User: I'd like to understand what improves a small binder against the flagellar protein FliJ from Bacillales. Here are the two starting sequences.
Target, FliJ: MVYKFKFEKILSIKENEKDKALGEYNEAVKRFEEAAKKLYHFLKQKEEYEEMHQQKLQAGLPIQEIRYFQQFITNLERTISHYQQLVAQARQQMQLKQLKLAELNIEVKKYEKMKEKYFQTFLQTVHAEENKLMDEISIQQFVNRGN
Starting binder, 73 residues: MDLNERLENLSEIIEELKEAIKEAEKNGDIEAFEVLKAILEAYAEMYKIVESQAEDQEYIEEFDEEIDEDDEE

Computed backbone of the complex, before any changes:
Amino acid sequence: MVYKFKFEKILSIKENEKDKALGEYNEAVKRFEEAAKKLYHFLKQKEEYEEMHQQKLQAGLPIQEIRYFQQFITNLERTISHYQQLVAQARQQMQLKQLKLAELNIEVKKYEKMKEKYFQTFLQTVHAEENKLMDEISIQQFVNRGN
Amino acid sequence: MDLNERLENLSEIIEELKEAIKEAEKNGDIEAFEVLKAILEAYAEMYKIVESQAEDQEYIEEFDEEIDEDDEE
Repeated sequence: MVYKFKFEKILSIKENEKDKALGEYNEAVKRFEEAAKKLYHFLKQKEEYEEMHQQKLQAGLPIQEIRYFQQFITNLERTISHYQQLVAQARQQMQLKQLKLAELNIEVKKYEKMKEKYFQTFLQTVHAEENKLMDEISIQQFVNRGN
Repeated sequence: MDLNERLENLSEIIEELKEAIKEAEKNGDIEAFEVLKAILEAYAEMYKIVESQAEDQEYIEEFDEEIDEDDEE
């Protein structure tokens, strides 16, 4: 007897789809982390420059240095806003890829459980045929010795 | 990278973000507070997903009769 799972081809296709979705999710995570790290970096940079500038203001600054600082901070704020948008977009993509992966994982688990259940039924059939064969051999051996 | 090592790395990032959020709140930096909070929320979601993946992988590696008992509810 040879076990054949009726839906083996479909299970294989779903497993391949799940693996692809996992790779896509991991790529989305990588893009999110890269954007989030840059955003965090620019936030820290802005905080450091604002603190330094506040100390210099208490000591007195020429008007040209105040204008240069304001322009520099305005540019940092634009960069921060840009990365906030990138982080939000990457988070949304991560969430979409995760939902697809979760759906495929559920489908794969469904077929895996079905395959395991049918395999156990198959094993019971094999054992029943083995017991029947062993009983037939014992009956034949008894008959042959009686001669 | 194994999933437990990933959880440790995420936990470290989450703790760093929590400290940065406390500092922003203390300084009254509303912009930094909101930005860092949004990043933290995304990392917290990611942590839960990786945690669930680690539980699923551990469950598969110990695959035996207990899986059917969990499904019979």
Where on the target does the binder sit?

Reply: It lies along two long stretches of FliJ helix. One runs roughly from K18 to E50, the other from I80 to E116. The surface is mixed: greasy or aromatic residues such as Y25, F32, L39, Y40, L43 and M94 sit among charged ones such as E33, E47, E50, R91 and K109. The binder meets it with two helices joined by a short loop. Helix 1 carries R6, E16 and L17; helix 2 carries a long row including V35, L36, I39, Y43, M46 and I49. Every structure and every binding outcome we discuss is a model's prediction; no assay has measured any of it.

User: Let's start with V35I, near the beginning of the binder's helix 2. In terms of binding, is this mutant predicted to be an improvement or a regression over the parent?

Reply: An improvement, by the prediction, so I35 is carried forward into the new parent. V35 sits against the target's L39, L43 and Q84, and I35 touches the same three residues. The likely benefit is size: isoleucine has one more carbon than valine to bury against the two leucines. A second change comes along with it, as the binder's D29, in the loop, is no longer close to the target's E50, a neighbour of the same charge.

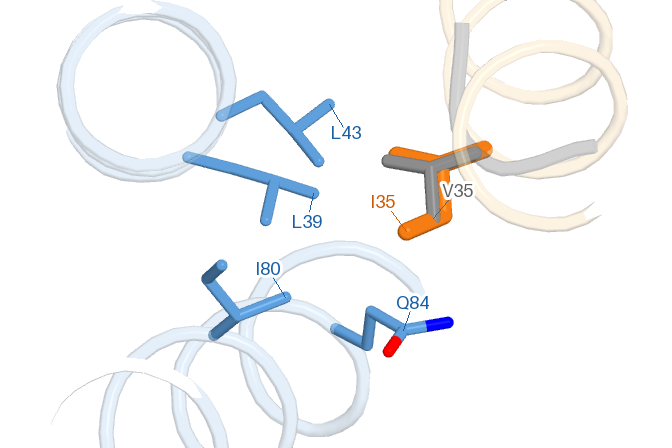
The V35I mutation on the binder, with the old side chain in gray, the new one in orange and the target's L39, L43, I80 and Q84 in blue. Only one of the repeated predictions is pictured each time, with dashes for its possible hydrogen bonds; the text follows the consensus of the predictions, so the two can differ.

User: Next is Y43F, in the middle of helix 2. Is predicted binding gained or reduced?

Reply: Reduced, according to the model, so the parent keeps Y43. Y43 lies against the target's F32 and E33. F43 keeps both neighbours and adds A36, so contact isn't what is missing. Phenylalanine differs from tyrosine only in lacking the hydroxyl, and losing that polar group beside a charged glutamate may be the cost. D29 also comes back near E50 in this mutant, which could contribute.

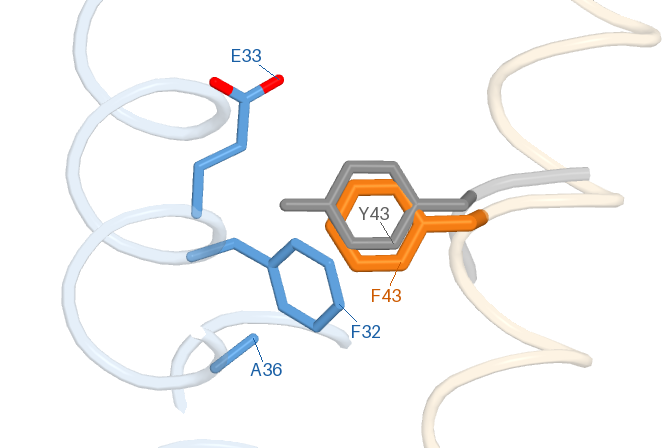
The Y43F mutation on the binder, shown with the target's F32, E33 and A36.

User: Now L36K, right next to I35 on helix 2. Is binding to the target predicted to be worse or better?

Reply: Much worse, and the parent stays as it was. L36 rests on the target's Y40 and L43. K36 still reaches both and even forms a salt bridge with the target's E47, so on paper it gains an interaction. The prediction suggests that this doesn't pay for putting a charged side chain where a greasy one was covering Y40 and L43. The binder's D29 also ends up near both E47 and E50, all three negatively charged.

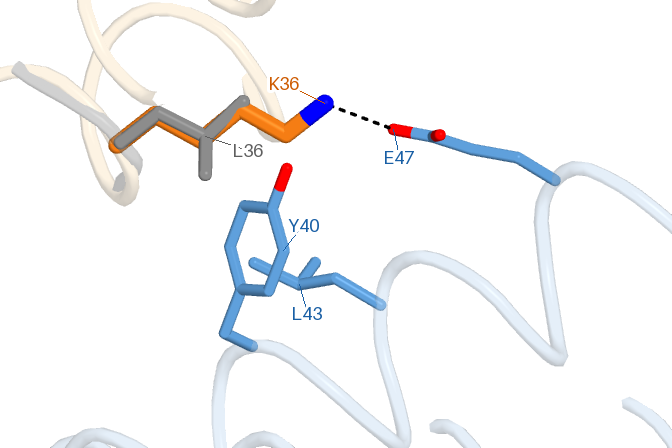
The L36K mutation on the binder, shown with the target's Y40, L43 and E47.

User: What about A38M, also on helix 2? What happens to the predicted affinity for the target when it is introduced?

Reply: Affinity is predicted to hold steady, and the mutation isn't carried forward. A38 makes only slight contact with the target's R91. The longer M38 reaches V87 instead, a greasy partner for a greasy side chain. That looks like a reasonable match, yet it brings no predicted gain, and the contacts don't say why.

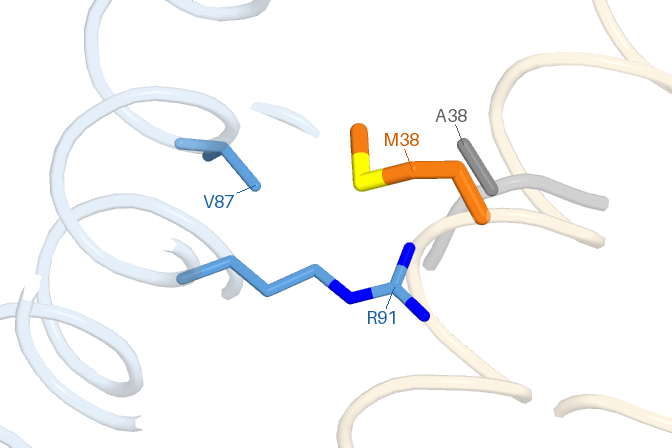
The A38M mutation on the binder, shown with the target's V87 and R91.

User: The next mutant has three mutations at once: I13D on helix 1, with L36V and I49V on helix 2. Does the binder attach to the target better than before, as far as the model can tell?

Reply: About as before, by the prediction, and the parent is kept. D13 sits near the target's E33, so two negative charges face each other where I13 had only a light touch. V36 is shorter than L36 and keeps Y40 but loses L43. V49 holds on to the same Y25 and Q98 as I49. Meanwhile the binder's A20, I39 and M46 each pick up a target neighbour, while Y43 loses E33. Gains and losses may cancel, but with three mutations together, none can be judged alone.

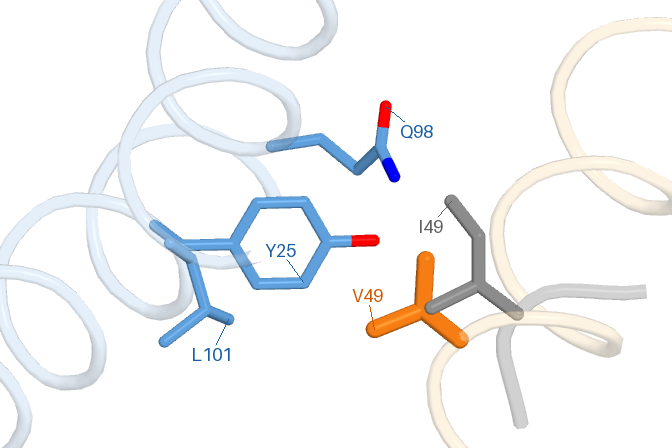
The I49V mutation on the binder, shown with the target's Y25, Q98 and L101.

User: Then L17Q, in the middle of helix 1. In terms of binding, is it a predicted improvement or a regression over the parent?

Reply: A large regression, in the model's view, so L17 stays. L17 covers the target's Y40, whereas Q17 has no lasting contact with the target at all. The whole binder also shifts in its predicted position, and E45 on helix 2 loses its hydrogen bond to the target's Q95. Swapping a greasy side chain for a polar one probably gives up the cover over Y40's ring.

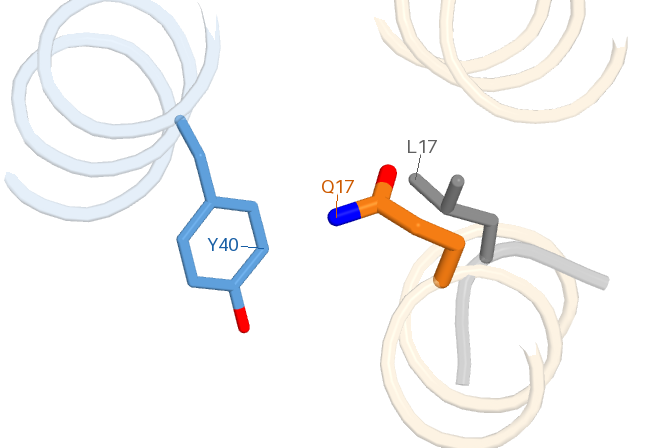
The L17Q mutation on the binder, shown with the target's Y40.

User: How about R6N, near the start of helix 1? Is predicted binding gained or reduced?

Reply: Strongly reduced, as modelled, and R6 remains in the parent. R6 forms a salt bridge with the target's E33. With N6 the model no longer settles on a binding arrangement it trusts, so there are no new contacts to compare. Asparagine is shorter and carries no charge, so it can't replace that salt bridge, which is the likeliest reason for the drop.

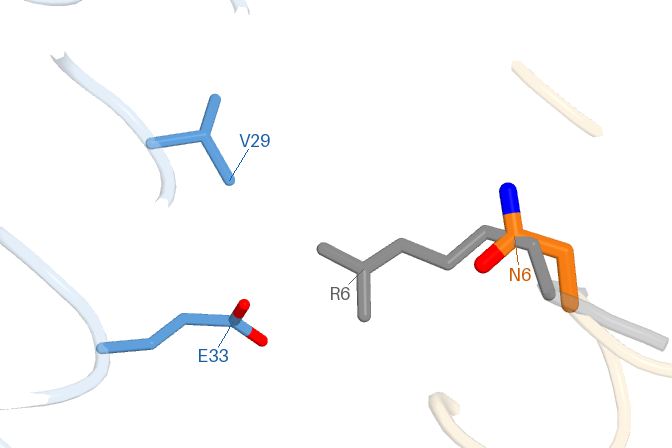
The R6N mutation laid onto the earlier design's pose, shown with the target's V29 and E33.

User: Now another triple: E23R towards the end of helix 1, with A42D and I60R on helix 2. Is binding predicted to be worse or better?

Reply: Better, by the prediction, and all three mutations are carried forward into a new parent. R23 lies against the target's E47 and forms a salt bridge with it, where E23 had no lasting contact. D42 keeps A42's neighbours, F32 and R91, and adds a salt bridge with R91. R60 lands near the target's K18, which has the same charge.

There are losses too: the binder's E31 gives up its salt bridge with K46, and E41 and E45 give up theirs with R91. Opposite charges at 23 and 42 are a plausible source of the gain, but the three arrived together, so the credit can't be divided.

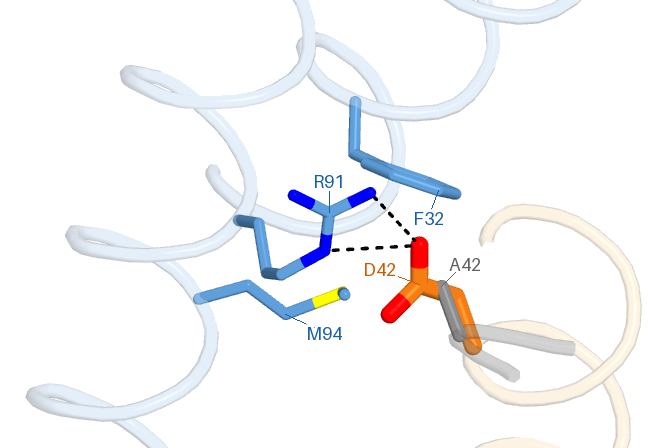
The A42D mutation on the binder, shown with the target's F32, R91 and M94.

User: From that parent, the next mutant combines R23K, A38D and R60M. What happens to its predicted affinity for the target?

Reply: It is expected to hold steady, so R23, A38 and R60 stay. K23 keeps the contact and salt bridge with the target's E47 and adds one with E51, which fits the idea that a positive charge is what counts here. D38 makes the same slight contact with R91 as A38 did. M60 no longer sits near K18, but touches nothing else for long. As a set, the three make no predicted difference.

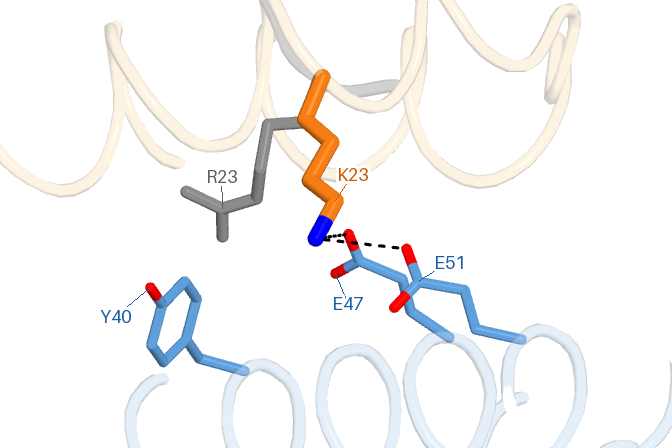
The R23K mutation on the binder, shown with the target's Y40, E47 and E51.

User: What about D56V, further along helix 2? Is the binder predicted to attach better than before?

Reply: No, about as before in the model, and D56 is kept. D56 has a salt bridge with the target's K109, and V56 has no lasting contact. An interaction is plainly lost, yet the prediction barely registers it. This salt bridge may add little, perhaps because charged groups at a surface also interact well with water.

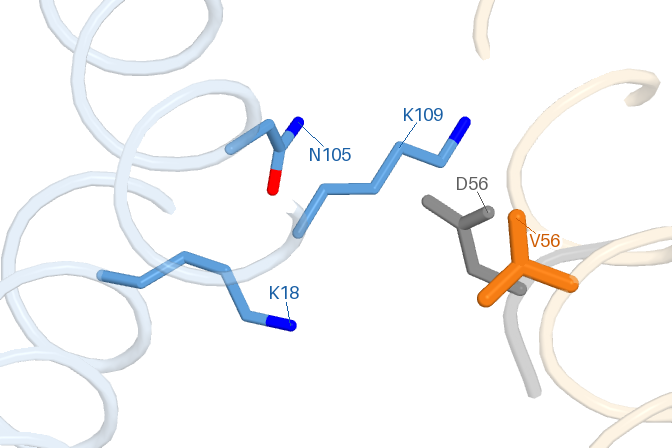
The D56V mutation on the binder, shown with the target's K18, N105 and K109.

User: And F63D, near the far end of helix 2? In terms of binding, is it a predicted improvement or a regression?

Reply: Neither; it is predicted to perform on par, and the parent is unchanged. F63 only grazes the target's K115, and D63 has no lasting contact. With so little touching to begin with, there is probably little to lose.

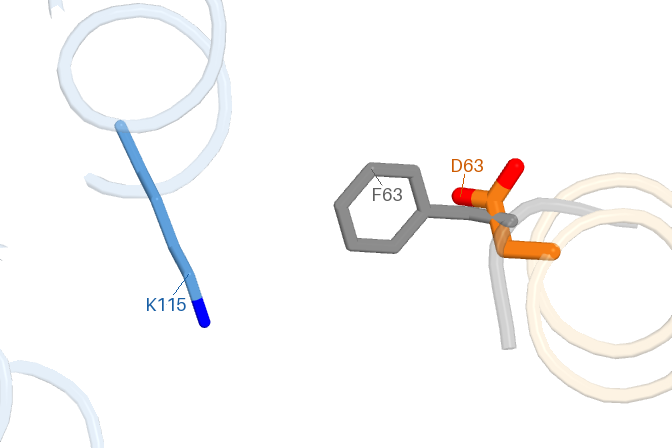
The F63D mutation on the binder, shown with the target's K115.

User: Nearby is Y59G, also on helix 2. Is predicted binding gained or reduced?

Reply: Neither; the model sees it as unchanged, and Y59 stays. Y59 makes a hydrogen bond to the target's E116, and G59, with no side chain beyond a hydrogen, makes no lasting contact. As at position 56, a polar contact disappears without a predicted penalty, which suggests that this end of helix 2 matters less.

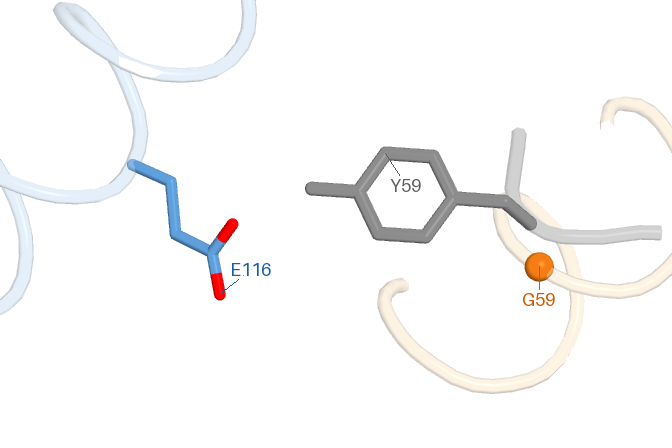
The Y59G mutation on the binder, shown with the target's E116.

User: The next mutant has R23Y on helix 1, D29H in the loop and I35L on helix 2. Is binding to the target predicted to be worse or better?

Reply: Much worse, so none of the three enters the parent. The model finds no arrangement it trusts, and the new contacts can't be read. What is at stake is clearer: R23's salt bridge with the target's E47, and I35's cover over L39, L43 and Q84. D29 sits near E50, a like charge, so replacing it might have been expected to help. Losing the positive charge at 23 may well hurt, but the three mutations can't be separated.

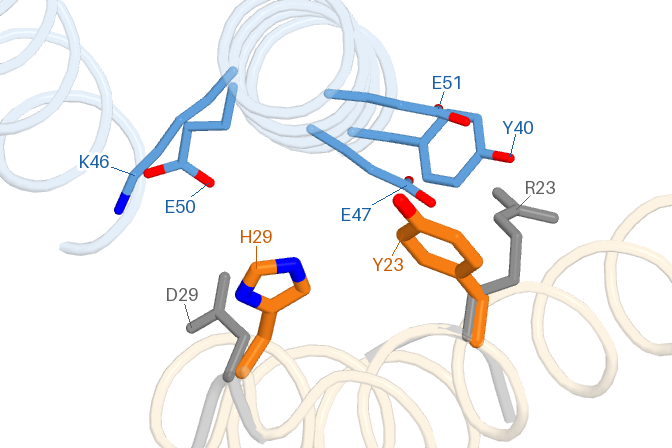
The R23Y and D29H mutations laid onto the earlier design's pose, shown with the target's Y40, K46, E47, E50 and E51.

User: Another triple: R23L on helix 1, with I39V and Y43F on helix 2. What happens to the predicted affinity?

Reply: It falls sharply in the prediction, and the parent stands. L23 still touches E47, and E48 too, but can't form the salt bridge. V39 is smaller than I39 and only grazes L39 and A36. F43 loses the hydrogen bond that Y43 makes to E33 in this parent, along with the contact with F32. Further along, M46 loses M94, and I49 loses Y25 and Q98. New contacts appear around helix 1, including a salt bridge from the binder's K26 to E51, but they don't make up for it. Y43F was also predicted to be worse alone, in an earlier parent; how much each mutation adds here is unknown.

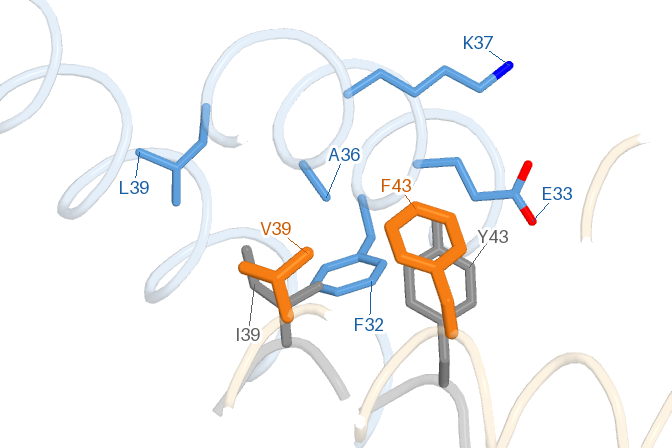
The Y43F and I39V mutations on the binder, shown with the target's F32, E33, A36, K37 and L39.

User: Then I49F, on helix 2. Is the binder predicted to attach to the target better than before?

Reply: No, about as before by the model's estimate, so I49 is kept. F49 holds the target's Y25 and Q98 and reaches L101 as well, while F63 gains contact with E116. The larger aromatic ring fits and finds more to touch, but the contacts don't explain why that earns nothing.

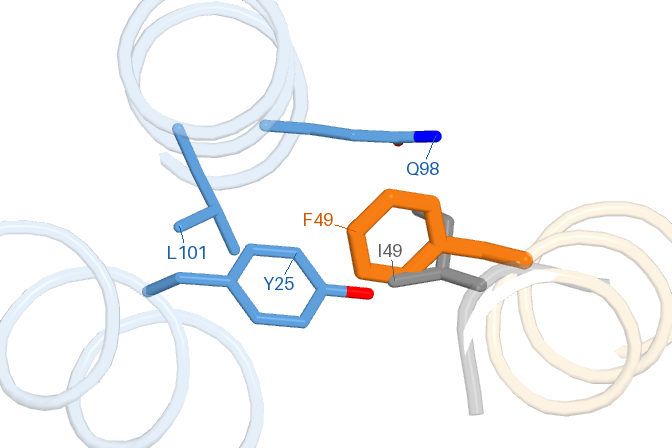
The I49F mutation on the binder, shown with the target's Y25, Q98 and L101.

User: And M1Q at the very start of the chain, together with I35F and A38Y on helix 2? In terms of binding, is this a predicted improvement or a regression over the parent?

Reply: A large regression, as predicted, and nothing is carried forward. Once more the model reaches no arrangement it trusts. M1 has no lasting contact with the target, so it is a less likely cause. I35 and A38 are on the helix facing FliJ, and two bulky aromatic rings there may be too large for the space, though the mutant doesn't show which of them matters.

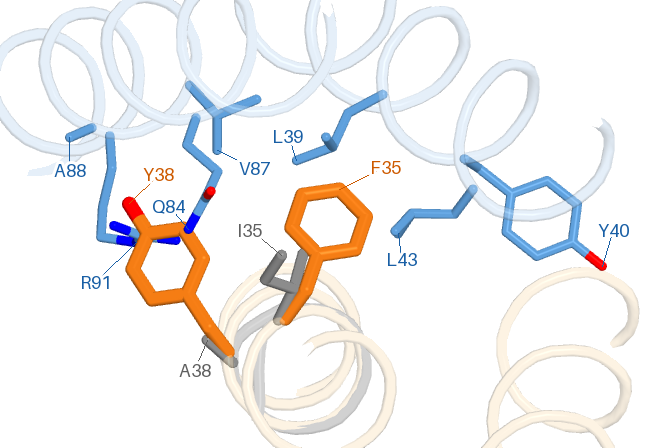
The I35F and A38Y mutations laid onto the earlier design's pose, shown with the target's L39, Y40, L43, Q84, V87, A88 and R91.

User: So which design is the best overall?

Reply: The parent that stands at the end, which carries V35I, E23R, A42D and I60R. It is predicted to bind far better than the starting design, and its modelled interface is confident.
Best design: MDLNERLENLSEIIEELKEAIKRAEKNGDIEAFEILKAILEDYAEMYKIVESQAEDQEYREEFDEEIDEDDEE

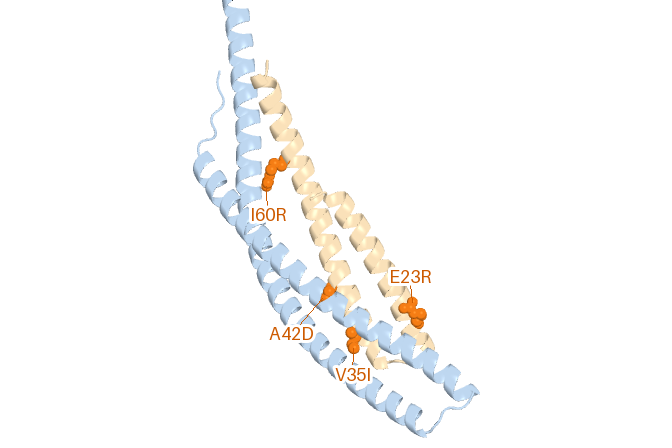
The whole final complex, with the target in pale blue, the binder in pale orange and the side chains that differ from the start as orange spheres.

User: What does this target want from a binder, then?

Reply: The predictions favor a greasy core with well-placed charges around it. At 17 and 36, keep greasy side chains over Y40 and L43: L17Q and L36K are each predicted to be far worse alone, while L36V is tolerated in a mixed mutant. At 35, isoleucine is favored over valine; leucine and phenylalanine appear only in failing combinations, so the doubt about them remains. At 43, tyrosine is favored over phenylalanine, beside F32 and E33. At 49, valine, isoleucine and phenylalanine all seem acceptable.

Among the charges, R6 opposite E33 looks essential in the one mutant that tests it. At 23, a positive residue facing E47 is favored: arginine and lysine both serve, while tyrosine and leucine occur only in much weaker combinations. An acid at 42 facing R91 looks promising, but it was never tested alone.

Positions 56, 59 and 63 appear forgiving, and 38 accepts methionine or aspartate without gain. What to avoid is a polar or charged side chain over Y40 and L43, or giving up the positive charges that face E33 and E47. An added contact or salt bridge is no promise of a better prediction: L36K gains one and still falls far behind.